# Minibinder design against a putative pterin-4-alpha-carbinolamine dehydratase from Spirochaetaceae

Target sequence: MDKLHMQQCKPCRGDEPALTQDEIELFLEQVPAWKLYQAQEGPRITRGFSFDDFSQALSFTDRVGQLAEQQGHHPRITTEWGKVEVSWWTHKISGLHTNDFIMASRTDKLYDEFSGAAS

Starting binder: GYELEIIRHANGRPGLTLDLRYAAMRAFFREFYEGFIKQDADDSPEERERKWQLTMERAREILEKHGLKDARITIEYDPDAADDDDRRNQ

Structure prediction before any mutation:
Amino acid sequence: MDKLHMQQCKPCRGDEPALTQDEIELFLEQVPAWKLYQAQEGPRITRGFSFDDFSQALSFTDRVGQLAEQQGHHPRITTEWGKVEVSWWTHKISGLHTNDFIMASRTDKLYDEFSGAAS
Amino acid sequence: GYELEIIRHANGRPGLTLDLRYAAMRAFFREFYEGFIKQDADDSPEERERKWQLTMERAREILEKHGLKDARITIEYDPDAADDDDRRNQ
């Protein structure tokens, strides 16, 4: 099985079941920096990312937006001075889908390349 | 609907909340980001503050241009770990 960040998002039908709690827990092991929380419409996963200033936070936000367009799955993003918080969920099923974890893993990879790569 | 929130912390620092599922939010962000006035490493504190004020003025103009009535500016305390000091007088 390919790592999550190498997988592609697939269209989600509105009648698909949301991931079960057991499935969510297994996926979270693959994206351990992400936290589950219960929003009004159902569960979401979220992670905060750190930066030196607002300009870098905006640049990361732009990169996440590009990823979302490429994969056809979009997040909620809060961008602050030195911090970006990204939340994934699947609106059609009011919950979590494998796509949300694929995007979380891809967001992690993007952050690693953005913040840690001197290359 | 859509959710757009412009957050201004009590120390003047900015924040944006964007739900990128909405085309209006993506359009706002693109125009905002293209017009954002970058701060330079050599900027004085006064110049950083000035550039920030211009950036926020631009954000308000873009919000008006796109008719985004749900946008708001919120003042919050900075939650940085800067102050765990026990204020004995409290």
């Amino acid at each position: 099985m390919d790592k999550l960040h190498m997988q592609q998002c697939k269209p989600c039908r509105g009648d698909e079941p949301a991931l079960t709690q057991d499935e969510i827990e297994l996926f979270l092991e693959q994206v351990p920096a992400w936290k589950l929380y219960q929003a009004q419409e159902g569960p979401r996963i979220t992670r905060g990312f750190s930066f030196d200033d607002f300009s870098q936070a905006l640049s990361f936000t732009d990169r996440v937006g590009q990823l979302a367009e490429q994969q056809g799955h979009h997040p909620r993003i809060t961008t602050e001075w030195g911090k970006v918080e990204v939340s994934w969920w699947t609106h059609k099923i009011s919950g979590l889908h494998t796509n949300d974890f694929i995007m979380a893993s891809r967001t992690d990879k993007l952050y690693d390349e953005f913040s840690g790569a001197a290359s | 609907g859509y959710e757009l929130e412009i957050i201004r912390h009590a120390n003047g620092r900015p924040g944006l909340t964007l739900d990128l599922r909405y085309a209006a939010m993506r359009a706002f962000f693109r125009e905002f980001y293209e017009g954002f006035i970058k701060q330079d490493a050599d900027d004085s504190p006064e110049e950083r503050e000035r550039k920030w004020q211009l950036t926020m003025e631009r954000a308000r103009e873009i919000l008006e241009k796109h008719g985004l009535k749900d946008a708001r500016i919120t003042i919050e305390y900075d939650p940085d770990a800067a102050d765990d000091d026990d204020r004995r007088n409290q």

All structures and outcomes here are model predictions, not experimental results.

## Around target W81 and the target helix

The first step, binder Q39->F, was predicted to be strongly beneficial and became the running best. The loop glutamine had rested against target W81, whereas phenylalanine only grazed it, and binder F32 lost contact with target L58. These contacts did not explain the gain.

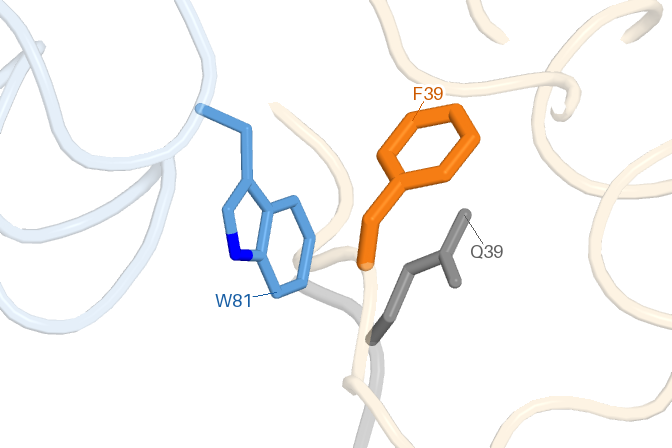
Q39->F beside target W81, with the old side chain gray, the new one orange and the target blue. These views use one predicted model apiece and draw its polar contacts as dashes; a bond that most other predictions lack is treated as absent in the text.

Step 2 paired Y33->L with F36->Y and was predicted to be deleterious. On the binder's first helix, Y33 had covered target L58, S59 and D62, but leucine missed S59. In the following loop, Y36 kept target L58 but gave up F54, while binder F32 regained L58. Both edits were dropped.

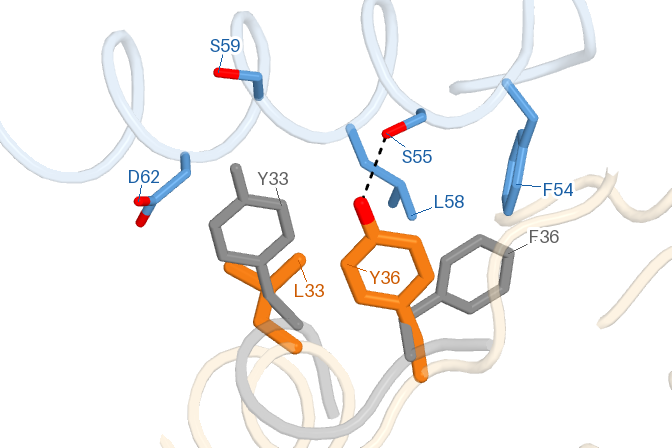
Y33->L and F36->Y with target F54, S55, L58, S59 and D62.

Y33->L with A41->K, in step 3, was predicted to be strongly deleterious. Leucine again missed target S59, and the loop lysine only brushed target W81, where alanine had sat snugly. New contacts from the binder's strands to target E80 and R76 evidently did not compensate.

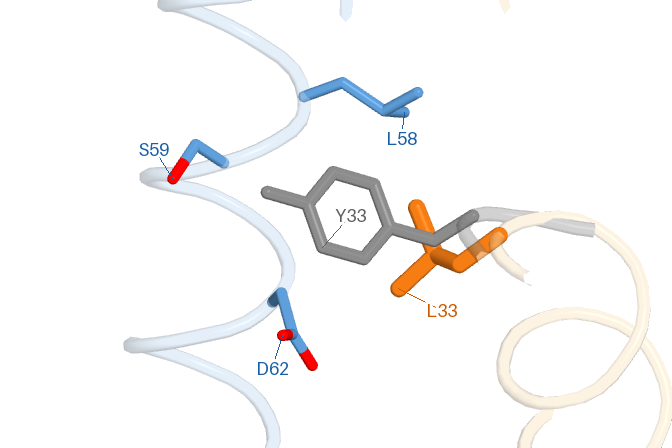
Y33->L with target L58, S59 and D62.

## The target's histidines, helix and strand edge

For step 4, L20->N and R21->W, the prediction was strongly deleterious, and the binder could no longer be placed reliably. In the loop after its second strand, L20 had lain against target P75 and I77, while R21 touched target H74 and W89 and hydrogen-bonded to H91. Either a polar amide on that nonpolar patch or a rigid ring replacing the flexible arginine could have been responsible.

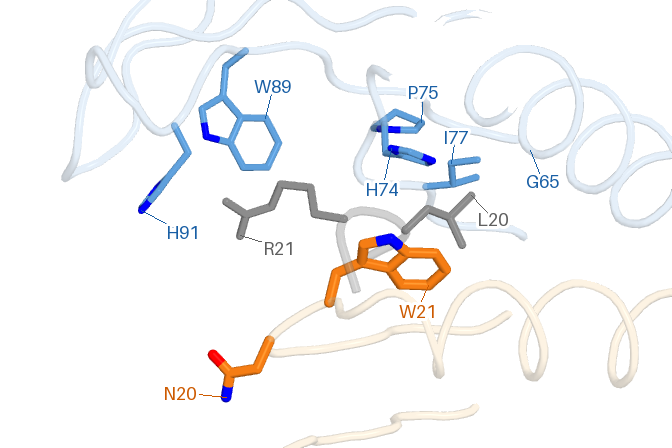
L20->N and R21->W, overlaid on the earlier pose, with target H74, P75, I77, W89 and H91.

Step 5 changed the binder's first helix with R26->I and F29->M, a pair predicted to be strongly deleterious. The pose became uncertain. Isoleucine could not reproduce R26's salt bridge to target E69, and methionine lacked the flat ring that F29 had laid across target L58, T61 and D62.

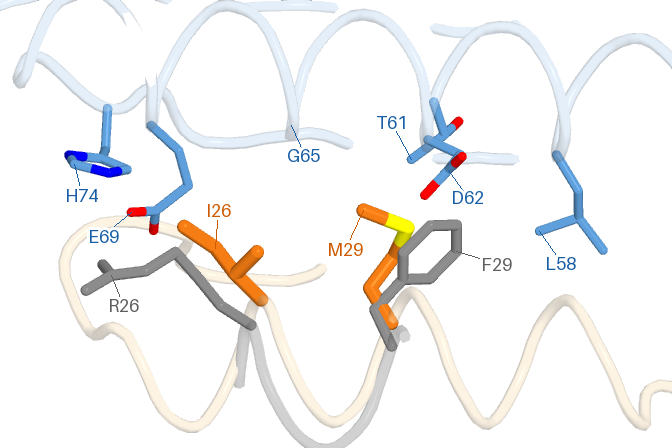
R26->I and F29->M with target L58, T61, D62, E69 and H74.

On its own in step 6, Y33->L was predicted to be deleterious. The contact with target S59 vanished again, along with binder R21's hydrogen bond to target H91 and binder K38's contact with target S55. Tyrosine's longer reach probably suited this partly polar helix face, and its loss may have accounted for step 2.

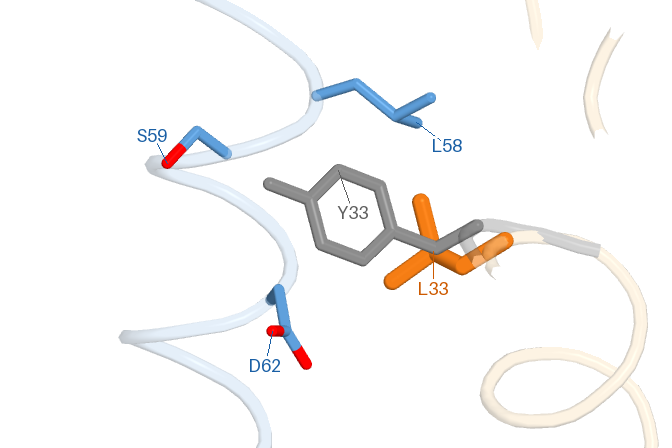
Y33->L beside target L58, S59 and D62.

F39->I, step 7, was predicted to be deleterious. Isoleucine made firmer contact with target W81 than phenylalanine had, as glutamine did originally. Closer contact was therefore not enough, and the aromatic ring may have helped in another way, perhaps by shaping the binder's loop.

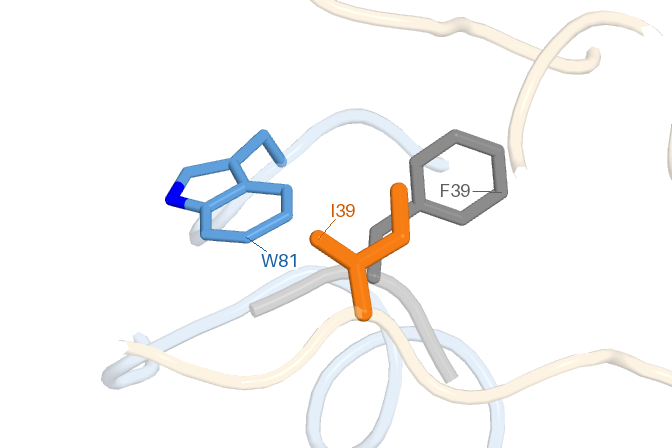
F39->I beside target W81.

Step 8 combined L18->V and F29->Y, which were predicted to be strongly deleterious together and left no trustworthy pose. Binder L18 had paired with target I77 through its backbone, a bond valine could also make in principle. Altered packing beneath that strand, or an added hydroxyl crowding target L58, T61 and D62, might have been the cause.

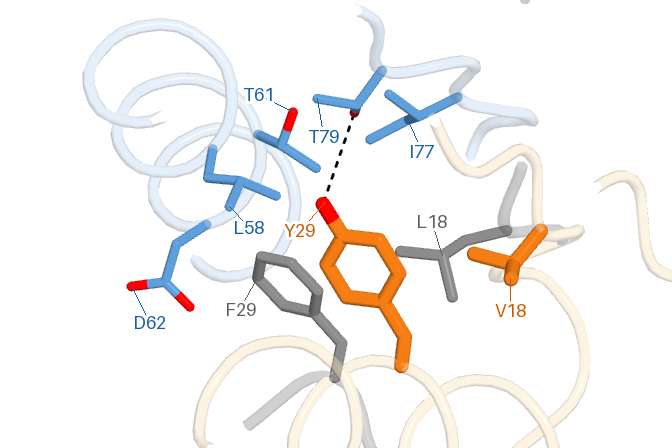
L18->V and F29->Y with target L58, T61, D62, I77 and T79.

The prediction for step 9, R13->S with R21->K, was deleterious. Serine on the binder's second strand still touched target W81. Lysine kept the hydrogen bond to target H91 and leaned against it, but lost H74 and W89. Arginine's broad guanidinium group may have fitted those rings better, although neither edit was tested alone.

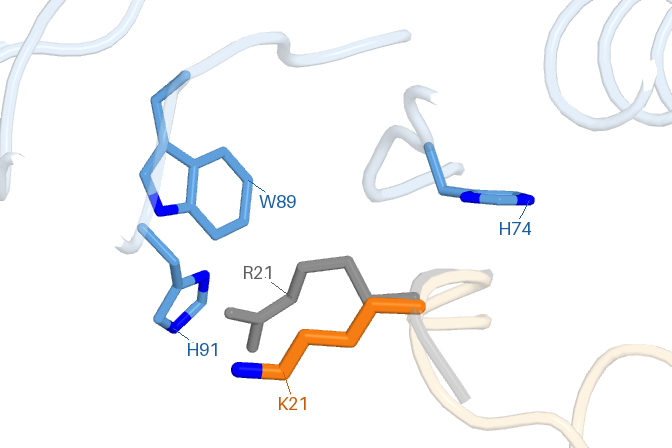
R21->K with target H74, W89 and H91.

## The patch around target P75

Step 10 made four binder edits, L20->F, F36->Y, E76->R and D80->N, and was predicted to be strongly beneficial. All entered the running best. F20 kept leucine's contacts with target P75 and I77, including the backbone bond to P75, and also reached T61, G65 and H74. Y36 traded target F54 for a hydrogen bond to S55, while binder R76 and N80 made no lasting target contact. A fuller fit at position 20 was a plausible contributor, but no edit was isolated.

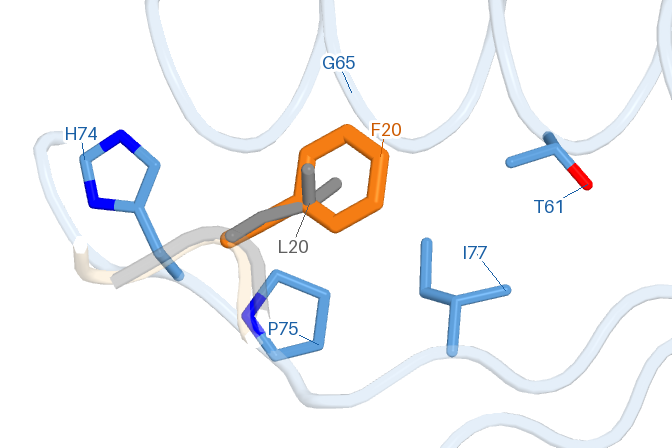
L20->F with target T61, G65, H74, P75 and I77.

In step 11, F20->L, E31->A, Y36->P and H66->N were together predicted to be strongly deleterious. No dependable pose emerged. The edits removed the ring over target P75 and the hydroxyl bonded to target S55, and proline may also have distorted the loop. Binder E31 and H66 had made no steady target contact.

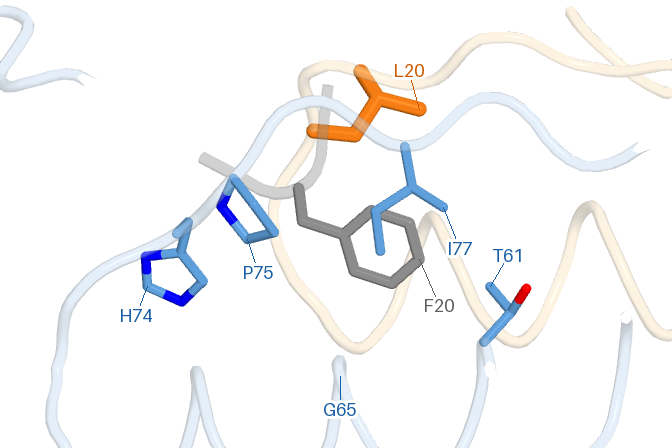
F20->L with target T61, G65, H74, P75 and I77.

Binder F20->Q and A81->Y, step 12, were predicted to be strongly deleterious, again without a reliable placement. Binder A81 had no persistent target contact, whereas F20 had covered the patch around target P75 and I77. As with asparagine earlier, a polar amide probably suited that surface poorly.

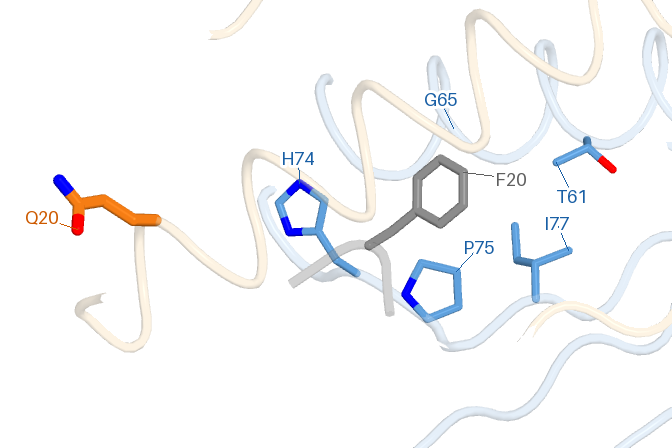
F20->Q, overlaid on the earlier pose, with target T61, G65, H74, P75 and I77.

## The target strand and the loops near W81

Step 13, T17->V with A41->K, was predicted to be beneficial and was carried forward. Valine gave up threonine's hydrogen bond to target T78 and only skimmed target R76, I77 and T78. Lysine lay against target W81, as alanine had, and binder F20 lost target T61. The contacts offered no clear explanation, though valine's preference for strands may have helped. A41->K had also appeared in step 3, so it was not harmful in every setting.

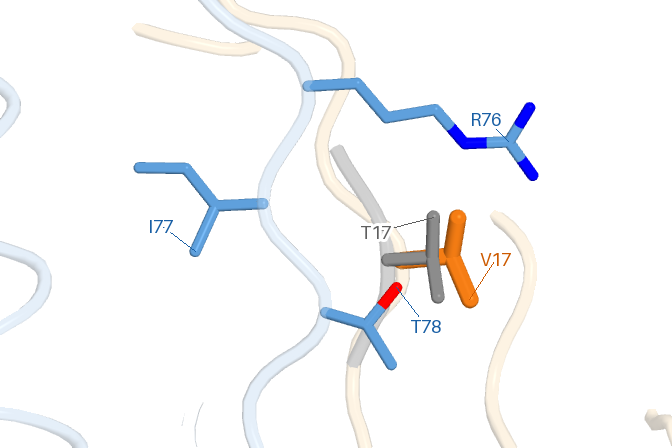
T17->V with target R76, I77 and T78.

K41->L and A82->I were predicted to be neutral in step 14 and were not kept. Leucine preserved the contact with target W81. In another binder loop, I82 settled against target E80 and W81, where alanine had only grazed W81. The extra nonpolar surface brought no evident gain.

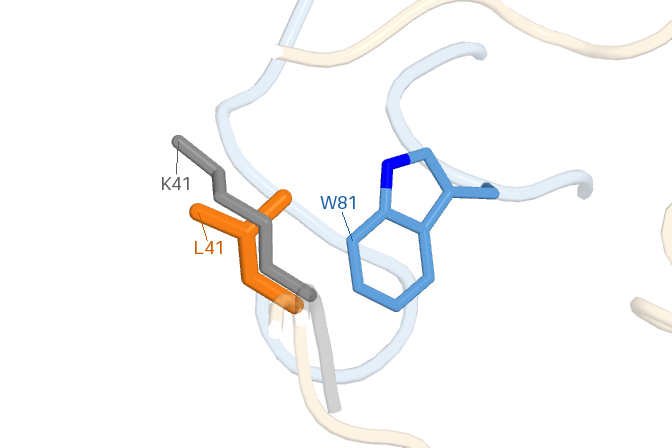
K41->L beside target W81.

Step 15 introduced I37->V and A71->I, a pair predicted to be beneficial that joined the running best. Neither the loop position 37 nor the strand position 71 steadily touched the target, before or after. Binder F32 regained target L58 and binder D84 met target W81, suggesting an indirect effect through the binder's own packing.

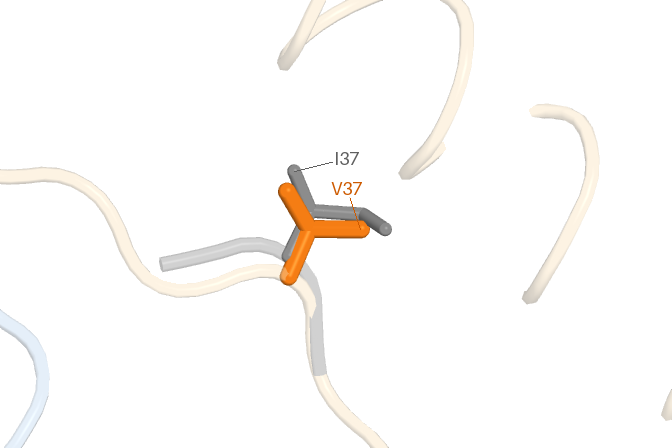
I37->V, with no target residue near enough to be drawn.

A neutral prediction followed for step 16, comprising F32->Y, K41->A, E57->R and D86->A, and none was retained. Y32 touched target L58 as phenylalanine had. A41 kept target W81 but lost D52, and binder D84 lost W81. Binder positions 57 and 86 stayed out of steady contact. These peripheral changes appeared to be tolerated.

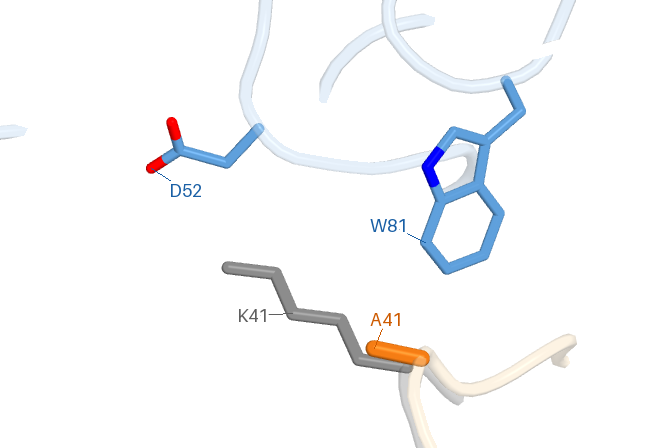
K41->A with target D52 and W81.

## The patches at target P75 and W81

Step 17, F20->L with F39->A, was predicted to be strongly deleterious. The pose shifted, and neither new residue held onto the target, where F20 had covered G65, H74, P75 and I77 and F39 had by now settled against W81. Binder Y36 also lost its hydrogen bond to target S55. Removing both rings probably loosened separate anchors at once.

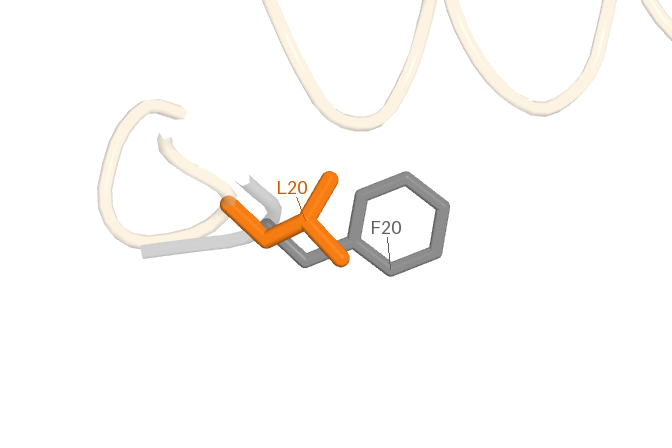
F20->L, with the old binder overlaid on the new pose and no target residue near enough to be drawn.

## What the target wants from a binder

The best design came from step 15 and was predicted to be far better than the start, with a confident interface. It carried T17->V, L20->F, F36->Y, I37->V, Q39->F, A41->K, A71->I, E76->R and D80->N.

Final binder: GYELEIIRHANGRPGLVLDFRYAAMRAFFREFYEGYVKFDKDDSPEERERKWQLTMERAREILEKHGLKDIRITIRYDPNAADDDDRRNQ

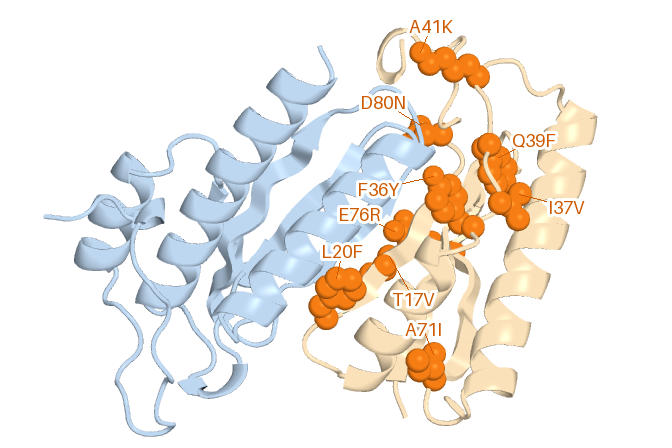
The final complex, with the target pale blue, the binder pale orange and side chains that differ from the start as orange spheres.

The predictions favored a binder strand pairing with the target's strand edge, through backbone bonds from L16 to target T79 and L18 to target I77. Beyond it, they favored phenylalanine at binder position 20 over target P75, arginine at 21 among target H74, W89 and H91, and arginine at 26 opposite target E69.

Along the target helix around L58, the favored surface was aromatic: binder F29, F32 and Y33, with Y36 hydrogen-bonding to target S55. Near target W81, phenylalanine was preferred at binder position 39, while position 41 accepted lysine, leucine or alanine.

The clearest edits to avoid were Y33->L and F39->I, each predicted to be deleterious alone. Smaller or polar residues at 20, and replacements at 18, 21, 26 or 29, also fared poorly, but only ever in combination with other edits. More contact was not reliably better, and edits away from the interface could still matter.